Student: The target is a YopX family protein from Brevibacillus, possibly just one domain of it, and the binder is a nanobody.

Target sequence: MREIKFRAWDKEDKYMLDWEMIKIDVEYSLNQLLEMNRFDIMQFTGLYDMYANEVYESDVVKGHYWNAKGRNRIIGVVQYRGNQIVIAGVKQYQGIFVPLDPLCKVIGNIHENPDLLGV

Starting nanobody: QVQLVESGGGSVQAGGSLRLSCAASGSTFSDFIFGWYRQAPGKQRELVAAITPSDRAFYADFVKGRFTISRDNAKNTVYLQMNSLKPEDTAVYYCKANLIGIPRYDDDANYWGQGTQVTVSS

Predicted complex (target, then binder):
Amino acid sequence: MREIKFRAWDKEDKYMLDWEMIKIDVEYSLNQLLEMNRFDIMQFTGLYDMYANEVYESDVVKGHYWNAKGRNRIIGVVQYRGNQIVIAGVKQYQGIFVPLDPLCKVIGNIHENPDLLGV
Amino acid sequence: QVQLVESGGGSVQAGGSLRLSCAASGSTFSDFIFGWYRQAPGKQRELVAAITPSDRAFYADFVKGRFTISRDNAKNTVYLQMNSLKPEDTAVYYCKANLIGIPRYDDDANYWGQGTQVTVSS
């Protein structure tokens, strides 16, 4: 069964609010968080990395892709593209989009770790 | 590396009060989101209260204004004032810290205390 949950980046206070905090937030409902420009909302993908960490939209991961030279490593941002969940490569991997694999490792996210993006 | 030490637990009669403390060692205390969690025997650990660096507080519905979370940056300590205690509040209470700016999936990104027992007798 696919679990539906979110996390929210608070652009004013610069903190990630996890799903447990969002669920109990008496100041803002989920609908208010979705409508406010203050928050960037990220959805749980329903997928886990190689260490059983939950993988969310906008996570930065180390993953893999396959080409004529065999298996290669990629670092990129987890995104939804249509009905697929992909790694969108950053830095030297820009332009590469590959399916998220269960052997990936979450290393951060675009909000808490912008240096992982290179720019 | 941050270490968290909980204290202030103990036994109390229903209707009583306790104040839990979570002392943090290490730099950058002011940059953490702190949370108090509890776990009763055979139950899942659940969030009780959380506080951001800007002092925005979050409370689970089951505390209903009975608990107050606060932080003292000068003492590197987070508090949970628990009033009007009920037997169902009996659990081990844990302090958790999330460091901003370090990957939270690294072992060094999430810090838990060892817990302090709270027992509320009827």
């Amino acid at each position: 069964m696919r679990e539906i949950k979110f996390r929210a980046w608070d652009k004013e206070d610069k903190y990630m609010l996890d799903w447990e905090m969002i669920k109990i937030d008496v100041e803002y409902s989920l609908n208010q968080l979705l409508e406010m420009n203050r928050f960037d909302i990220m959805q749980f993908t329903g997928l886990y990395d190689m260490y059983a960490n939950e993988v969310y939209e906008s996570d930065v991961v180390k993953g893999h892709y396959w080409n004529a030279k065999g298996r290669n490593r990629i670092i990129g941002v987890v995104q939804y593209r249509g009905n697929q969940i992909v790694i969108a490569g950053v830095k030297q991997y820009q332009g590469i989009f590959v399916p998220l694999d269960p052997l990936c490792k979450v290393i951060g996210n675009i909000h808490e770790n912008p240096d992982l993006l290179g720019v | 590396q941050v270490q968290l030490v909980e204290s202030g637990g103990g036994s109390v009669q229903a209707g009583g009060s306790l104040r839990l403390s979570c002392a943090a060692s290490g730099s950058t205390f002011s940059d953490f989101i702190f949370g108090w969690y509890r776990q009763a025997p055979g139950k899942q650990r659940e969030l009780v209260a959380a506080i951001t660096p800007s002092d925005r507080a979050f409370y689970a519905d089951f505390v209903k204004g009975r608990f107050t979370i606060s932080r003292d940056n000068a003492k590197n300590t987070v508090y949970l004032q628990m009033n009007s205690l009920k037997p169902e509040d009996t659990a081990v209470y844990y302090c958790k810290a999330n460091l901003i700016g370090i990957p939270r999936y690294d072992d060094d990104a999430n810090y838990w205390g060892q817990g302090t027992q709270v027992t509320v007798s009827s």

Which site are we looking at?

Tutor: It includes the target's helical residues E20, M21 and I24, strand residues such as Y15 and V106, and loop residues such as D25, V26 and E27. Numbering is sequential along each chain, not by an antibody scheme. Every structure and outcome here is a computed prediction, untested by experiment.

Student: The starting nanobody has no reliable placement, so its Y59, in CDR2, has no known partner. What does Y to L at position 59 do?

Tutor: It is predicted to be very helpful, and becomes the running best. L59 forms a backbone-to-backbone hydrogen bond with target I24 and rests against V26. Leucine probably fits this hydrophobic spot while letting the main chains meet.

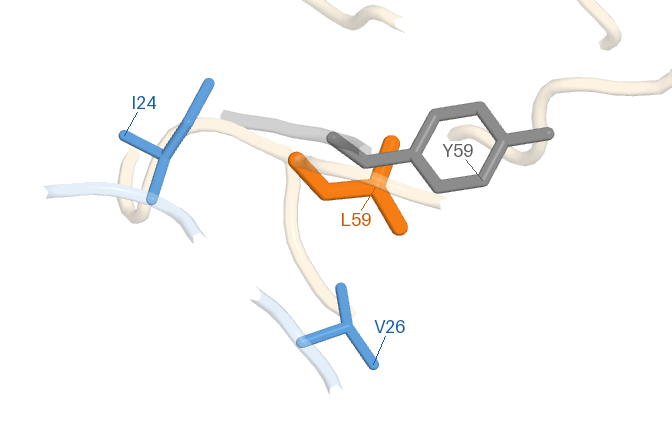
Y to L at position 59 beside target I24 and V26, with the old side chain gray, the new one orange and target residues blue. Only one of the repeated predictions is pictured each time, with dashes for its possible hydrogen bonds; only those that persist from model to model count as bonds in the text.

Student: Next come P to Q at position 53, L to W at position 59 and G to S at position 101. Binder P53 lies against target Y15, L59 holds I24 and V26, and G101, in CDR3, grazes E112.

Tutor: Together they are predicted to be very harmful, and are dropped. The nanobody can no longer be placed reliably. Tryptophan may be too bulky, but the blame could lie with any of the three.

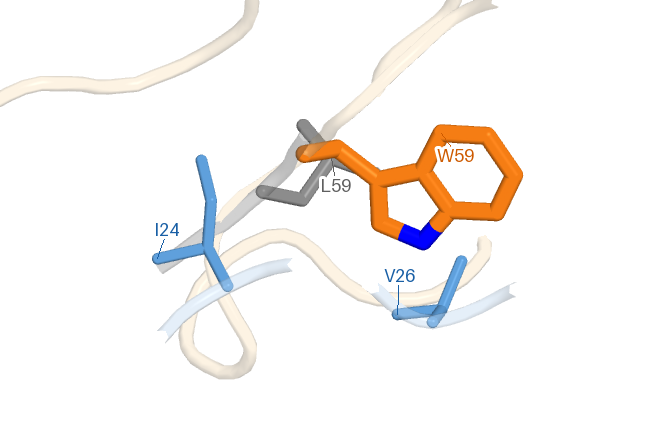
L to W at position 59, with target I24 and V26.

Student: What about P to F at position 53 alone, replacing the proline against target Y15?

Tutor: That is predicted to be harmful, so proline stays. F53 meets target D13 instead, binder T52 and S54 lose their hydrogen bonds to Y15, and binder I33 leaves M21. The larger ring seems to displace the loop.

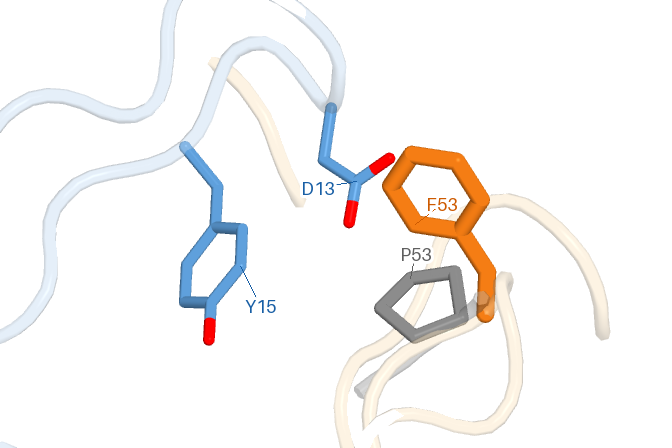
P to F at position 53, with target D13 and Y15.

Student: Now L to Y at position 59, I to V at position 100 and I to V at position 102. L59 holds target I24 and V26, I100 touches Y15, and I102 skims E112.

Tutor: This set is predicted to be very harmful and is discarded. The valines keep the old contacts, but Y59 loses the backbone bond, as does binder Y105 with target G108. Undoing the leucine is the likeliest cause.

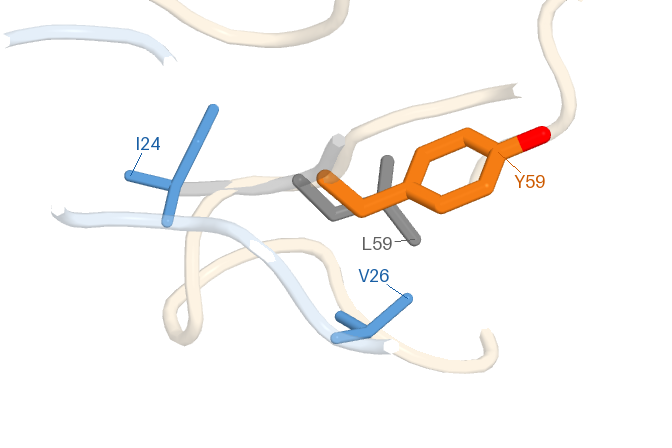
L to Y at position 59, with target I24 and V26.

Student: And L to F at position 59, I to Y at position 102 and Y to S at position 105? The first two sit as before, while Y105 lies against target N53 and V106 and hydrogen-bonds to the G108 backbone.

Tutor: The prediction is very harmful, so the running best stands. F59 only brushes target I24 and V26, Y102 still skims E112, and S105 finds no lasting partner. Weakening two separate patches probably outweighs a new backbone bond from binder G101 to target K14.

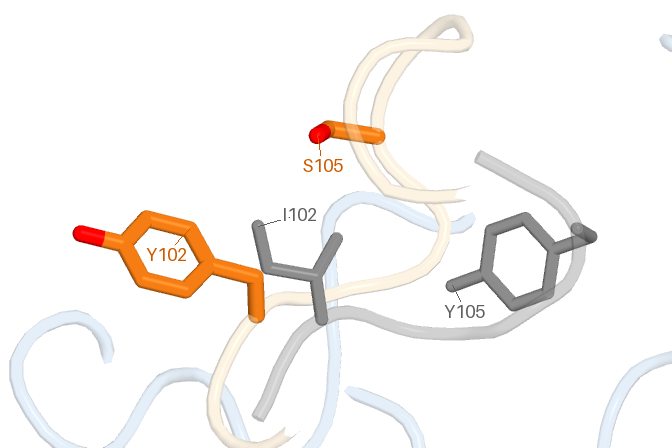
Y to S at position 105 and I to Y at position 102, with the old binder laid onto the new pose and no target residue near enough to draw.

Student: How does L to T at position 59 fare alone, given leucine's hold on target I24 and V26?

Tutor: It is predicted to be very harmful, and leucine stays. T59 loses the backbone bond and hardly reaches either residue. That bond uses main-chain atoms, yet the side chain appears to govern whether it forms.

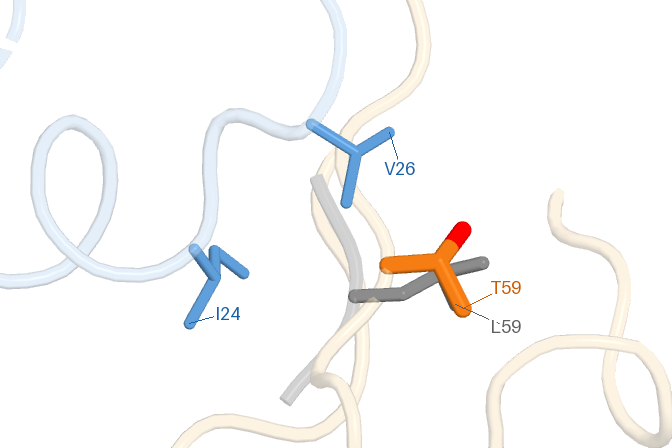
L to T at position 59, with target I24 and V26.

Student: This round has R to L at position 56, L to M at position 59, P to T at position 103 and R to K at position 104. R56 forms salt bridges with target D25 and E27 and leans on Y28, while L59 holds I24 and V26. P103 touches E112 and N113, and R104 pairs with D18 and bonds to the M16 backbone.

Tutor: The combination is predicted to be very harmful and is rejected. No dependable pose remains. Leucine cannot form salt bridges, which may matter, but the four effects cannot be separated.

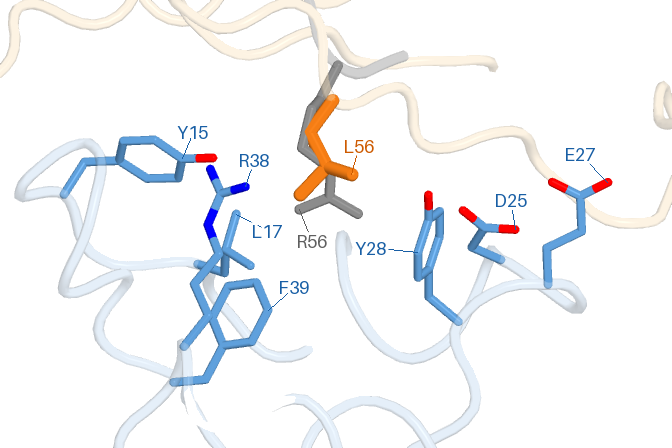
R to L at position 56, with target residues including D25, E27 and Y28.

Student: What of P to I at position 53, L to A at position 59 and I to L at position 102? The old residues meet target Y15, the I24 and V26 pair, and, faintly, E112.

Tutor: They are predicted to be very harmful, and none is kept. A59 retains the backbone bond but loses V26, and L102 still grazes E112. I53 shifts to target D13, and binder T52 trades its hydrogen bond from Y15 to D13. The backbone bond apparently cannot offset such changes.

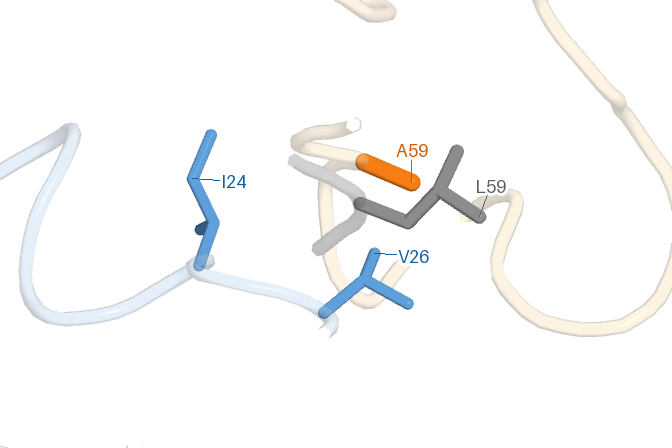
L to A at position 59, with target I24 and V26.

Student: Consider A to T at position 57, N to T at position 98, I to V at position 100 and Y to F at position 105. A57 brushes target V26, N98 has no regular partner, I100 touches Y15, and Y105 meets N53, V106 and the G108 backbone.

Tutor: These are predicted to be helpful, and all four enter the running best. F105 gives up the hydrogen bond but lies against target N53, V106, I107 and G108, while the other three positions keep their contacts unchanged. A plain ring may settle better there, though no mutation earns sole credit.

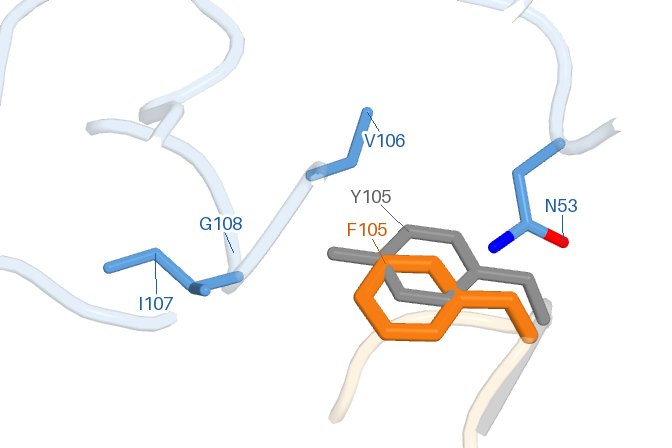
Y to F at position 105, with target N53, V106, I107 and G108.

Student: V100 rests on target Y15. What happens with V to A at position 100?

Tutor: Alanine is predicted to be harmful, so valine remains. A100 only grazes target K14 and Y15. Binder R104 loses its M16 bond and its packing against D18, and framework Y37 loses a hydrogen bond to target E20. Some bulk here probably steadies CDR3.

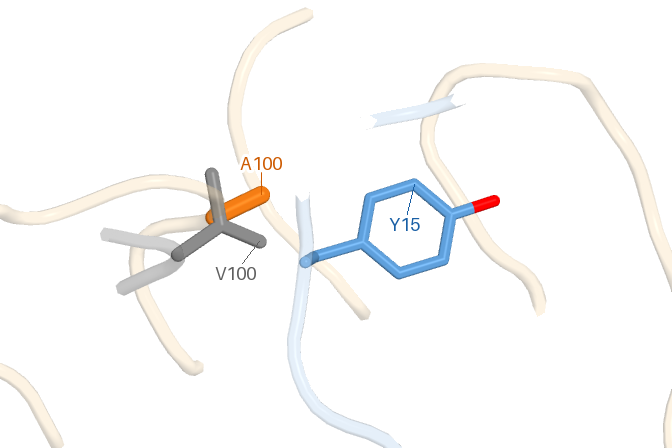
V to A at position 100, with target Y15.

Student: Then G to L at position 101, P to K at position 103 and F to E at position 105? G101 skims target E112, P103 touches N113, and F105 covers N53 and V106 through G108.

Tutor: The trio is predicted to be harmful and is set aside. L101 still skims E112, K103 scarcely reaches N113, and E105 keeps only I107. A charged side chain is probably a poor substitute for the ring on this partly hydrophobic strand.

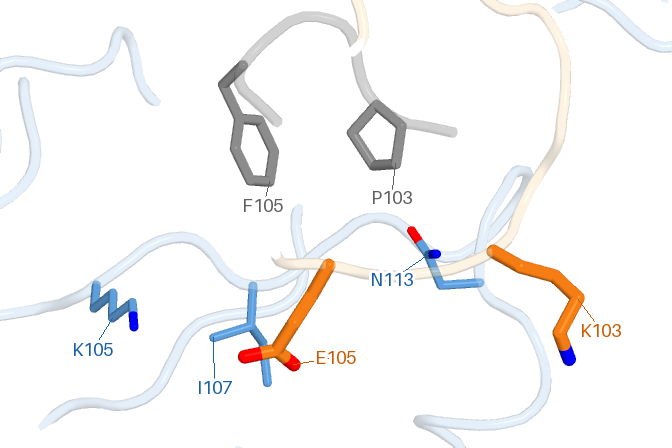
F to E at position 105 and P to K at position 103, with the old binder laid onto the new pose beside target K105, I107 and N113.

Student: How about R to K at position 56, G to S at position 101 and I to F at position 102? R56 engages target D25, E27 and Y28, near the like-charged R38, and the others graze E112.

Tutor: They are predicted to be very harmful, leaving the running best unchanged. K56 keeps the salt bridges but loses Y28, S101 drifts off, and F102 still grazes E112. Binder L59 also loses its hold on I24 and V26. Arginine's flat tip may offer more than charge, though the CDR3 changes could be responsible.

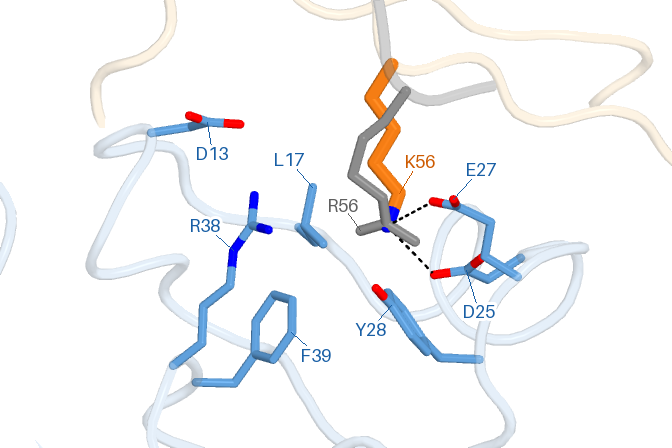
R to K at position 56, with target residues including D25, E27 and Y28.

Student: Next are F to L at position 32, in CDR1, D to E at position 107 and D to N at position 108. None of these binder residues touches the target consistently.

Tutor: The set is predicted to be helpful and is carried forward. The new residues also stay clear of the target, although binder P103 gains contact with target E112. The contacts hardly explain the gain; an indirect effect on loop shape is possible.

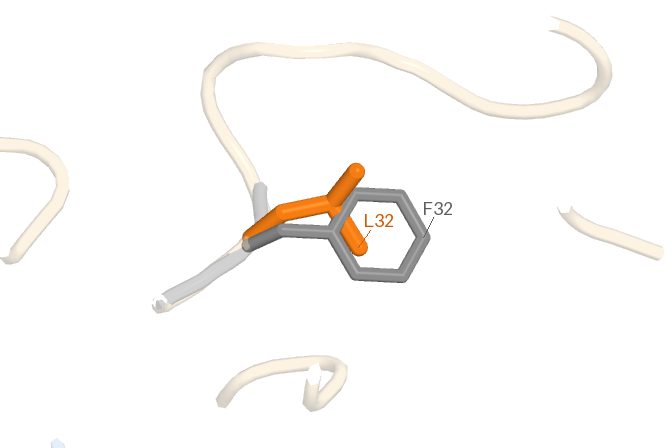
F to L at position 32, with no target residue near enough to draw.

Student: What about R to Q at position 56, F to M at position 58 and G to N at position 101? R56 engages target D25, E27 and Y28, F58 lies against L17, M21, I24 and D25, and G101 brushes E112.

Tutor: This is predicted to be very harmful and is not kept. The placement becomes unreliable, plausibly because CDR2 loses both a positive charge and an aromatic ring.

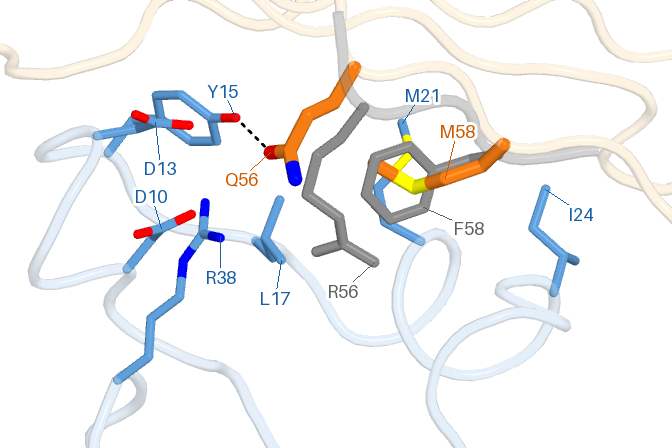
F to M at position 58 and R to Q at position 56, with target residues including L17, M21 and I24.

Student: Now S to H at position 54, I to L at position 102 and F to Y at position 105. S54 hydrogen-bonds to target D13 and Y15, I102 skims E112, and F105 covers N53 and V106 through G108.

Tutor: These are predicted to be harmful, so they are dropped. H54 touches D13 but loses the hydrogen bonds, and L102 still skims E112. Y105 regains the G108 bond while losing I107. Either the histidine or the tyrosine could account for the setback.

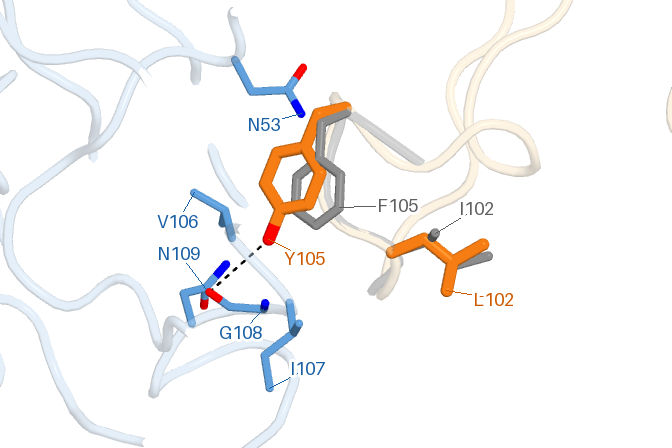
F to Y at position 105 and I to L at position 102, with target N53 and V106 through N109.

Student: And R to S at position 56, F to V at position 58, L to Y at position 59 and I to L at position 102? The first three span target L17, M21 and I24 through Y28, while I102 grazes E112.

Tutor: The outcome is predicted to be very harmful, and the running best holds. No trustworthy pose emerges, probably because much of CDR2's contact surface changes at once.

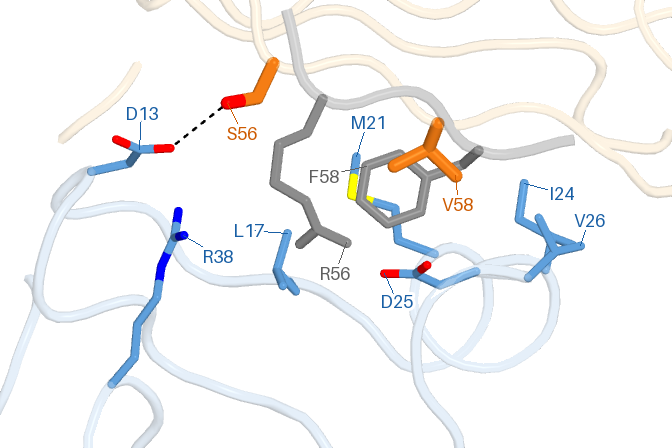
F to V at position 58 and R to S at position 56, with target residues including L17, M21, I24 and D25.

Student: Take T to S at position 28, F to M at position 58, L to Y at position 59 and R to S at position 104. Binder T28 has no regular partner, F58 and L59 cover the patch around target I24, and R104 holds M16 and D18.

Tutor: They are predicted to be very harmful and are discarded. S28 stays free, M58 loses target L17, Y59 loses the backbone bond, and S104 lets go entirely. These losses probably add up.

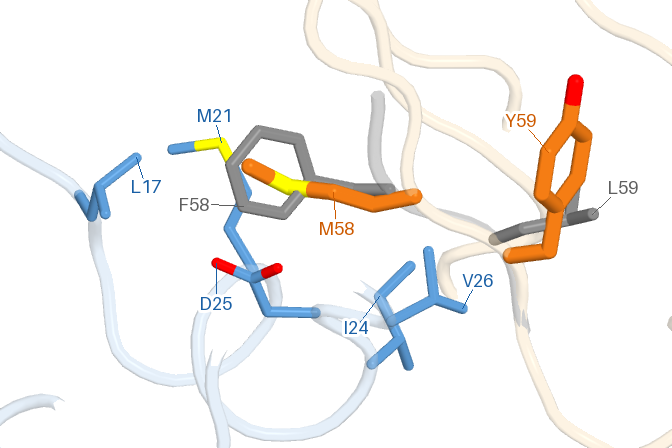
F to M at position 58 and L to Y at position 59, with target L17, M21, I24, D25 and V26.

Student: G101 just brushes the acidic target E112. What does G to R at position 101 do?

Tutor: It is predicted to be very harmful, so glycine stays. R101 forms no salt bridge or other lasting contact. Binder P103 leaves E112, and R104 loses its M16 bond and its packing against D18. The loop may depend on glycine's small size or flexibility.

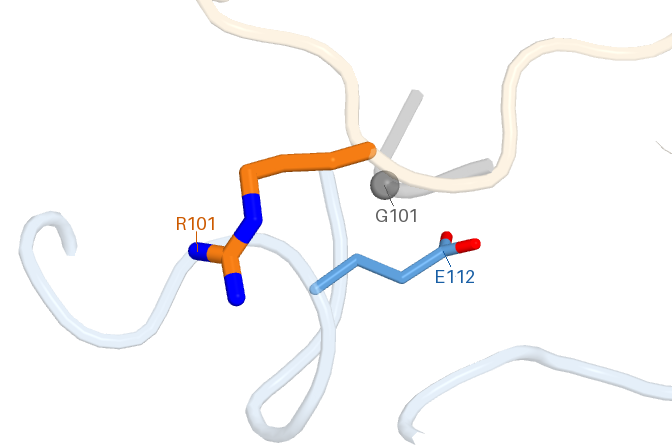
G to R at position 101, with target E112.

Student: Which design is best overall?

Tutor: The one combining the mutations from rounds one, nine and thirteen. It is predicted to be far better than the start, with a confidently modelled interface.

Final nanobody: QVQLVESGGGSVQAGGSLRLSCAASGSTFSDLIFGWYRQAPGKQRELVAAITPSDRTFLADFVKGRFTISRDNAKNTVYLQMNSLKPEDTAVYYCKATLVGIPRFDENANYWGQGTQVTVSS

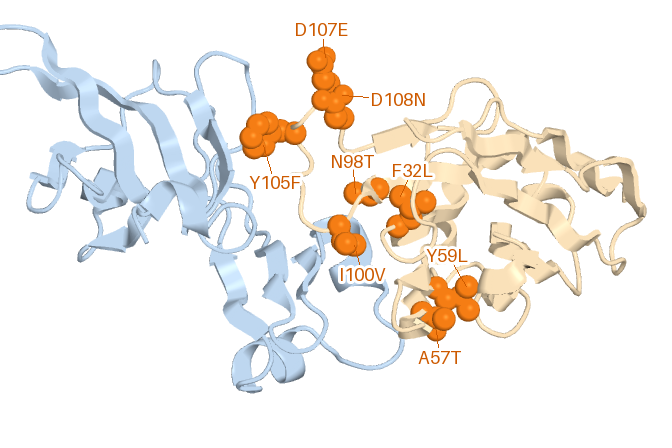
The whole final complex, with the target pale blue, the binder pale orange and side chains that differ from the start as orange spheres.

Student: So what does this target want from a binder?

Tutor: The predictions favor hydrophobic cover around its helix, from binder I33, L47, A50, F58 and, most clearly, L59, which touches target V26 and bonds to the I24 backbone. They favor arginines at binder positions 56 and 104, facing target D25, E27 and D18. Target Y15 appears to suit compact T52, P53 and S54, with valine or isoleucine at 100, and the strand around target V106 suits an aromatic ring at binder 105, probably phenylalanine.

They argue against aromatics or threonine at 59, phenylalanine at 53, alanine at 100 and arginine at 101. Every design replacing R56, F58, G101 or R104 also fares worse, though mostly with other mutations alongside.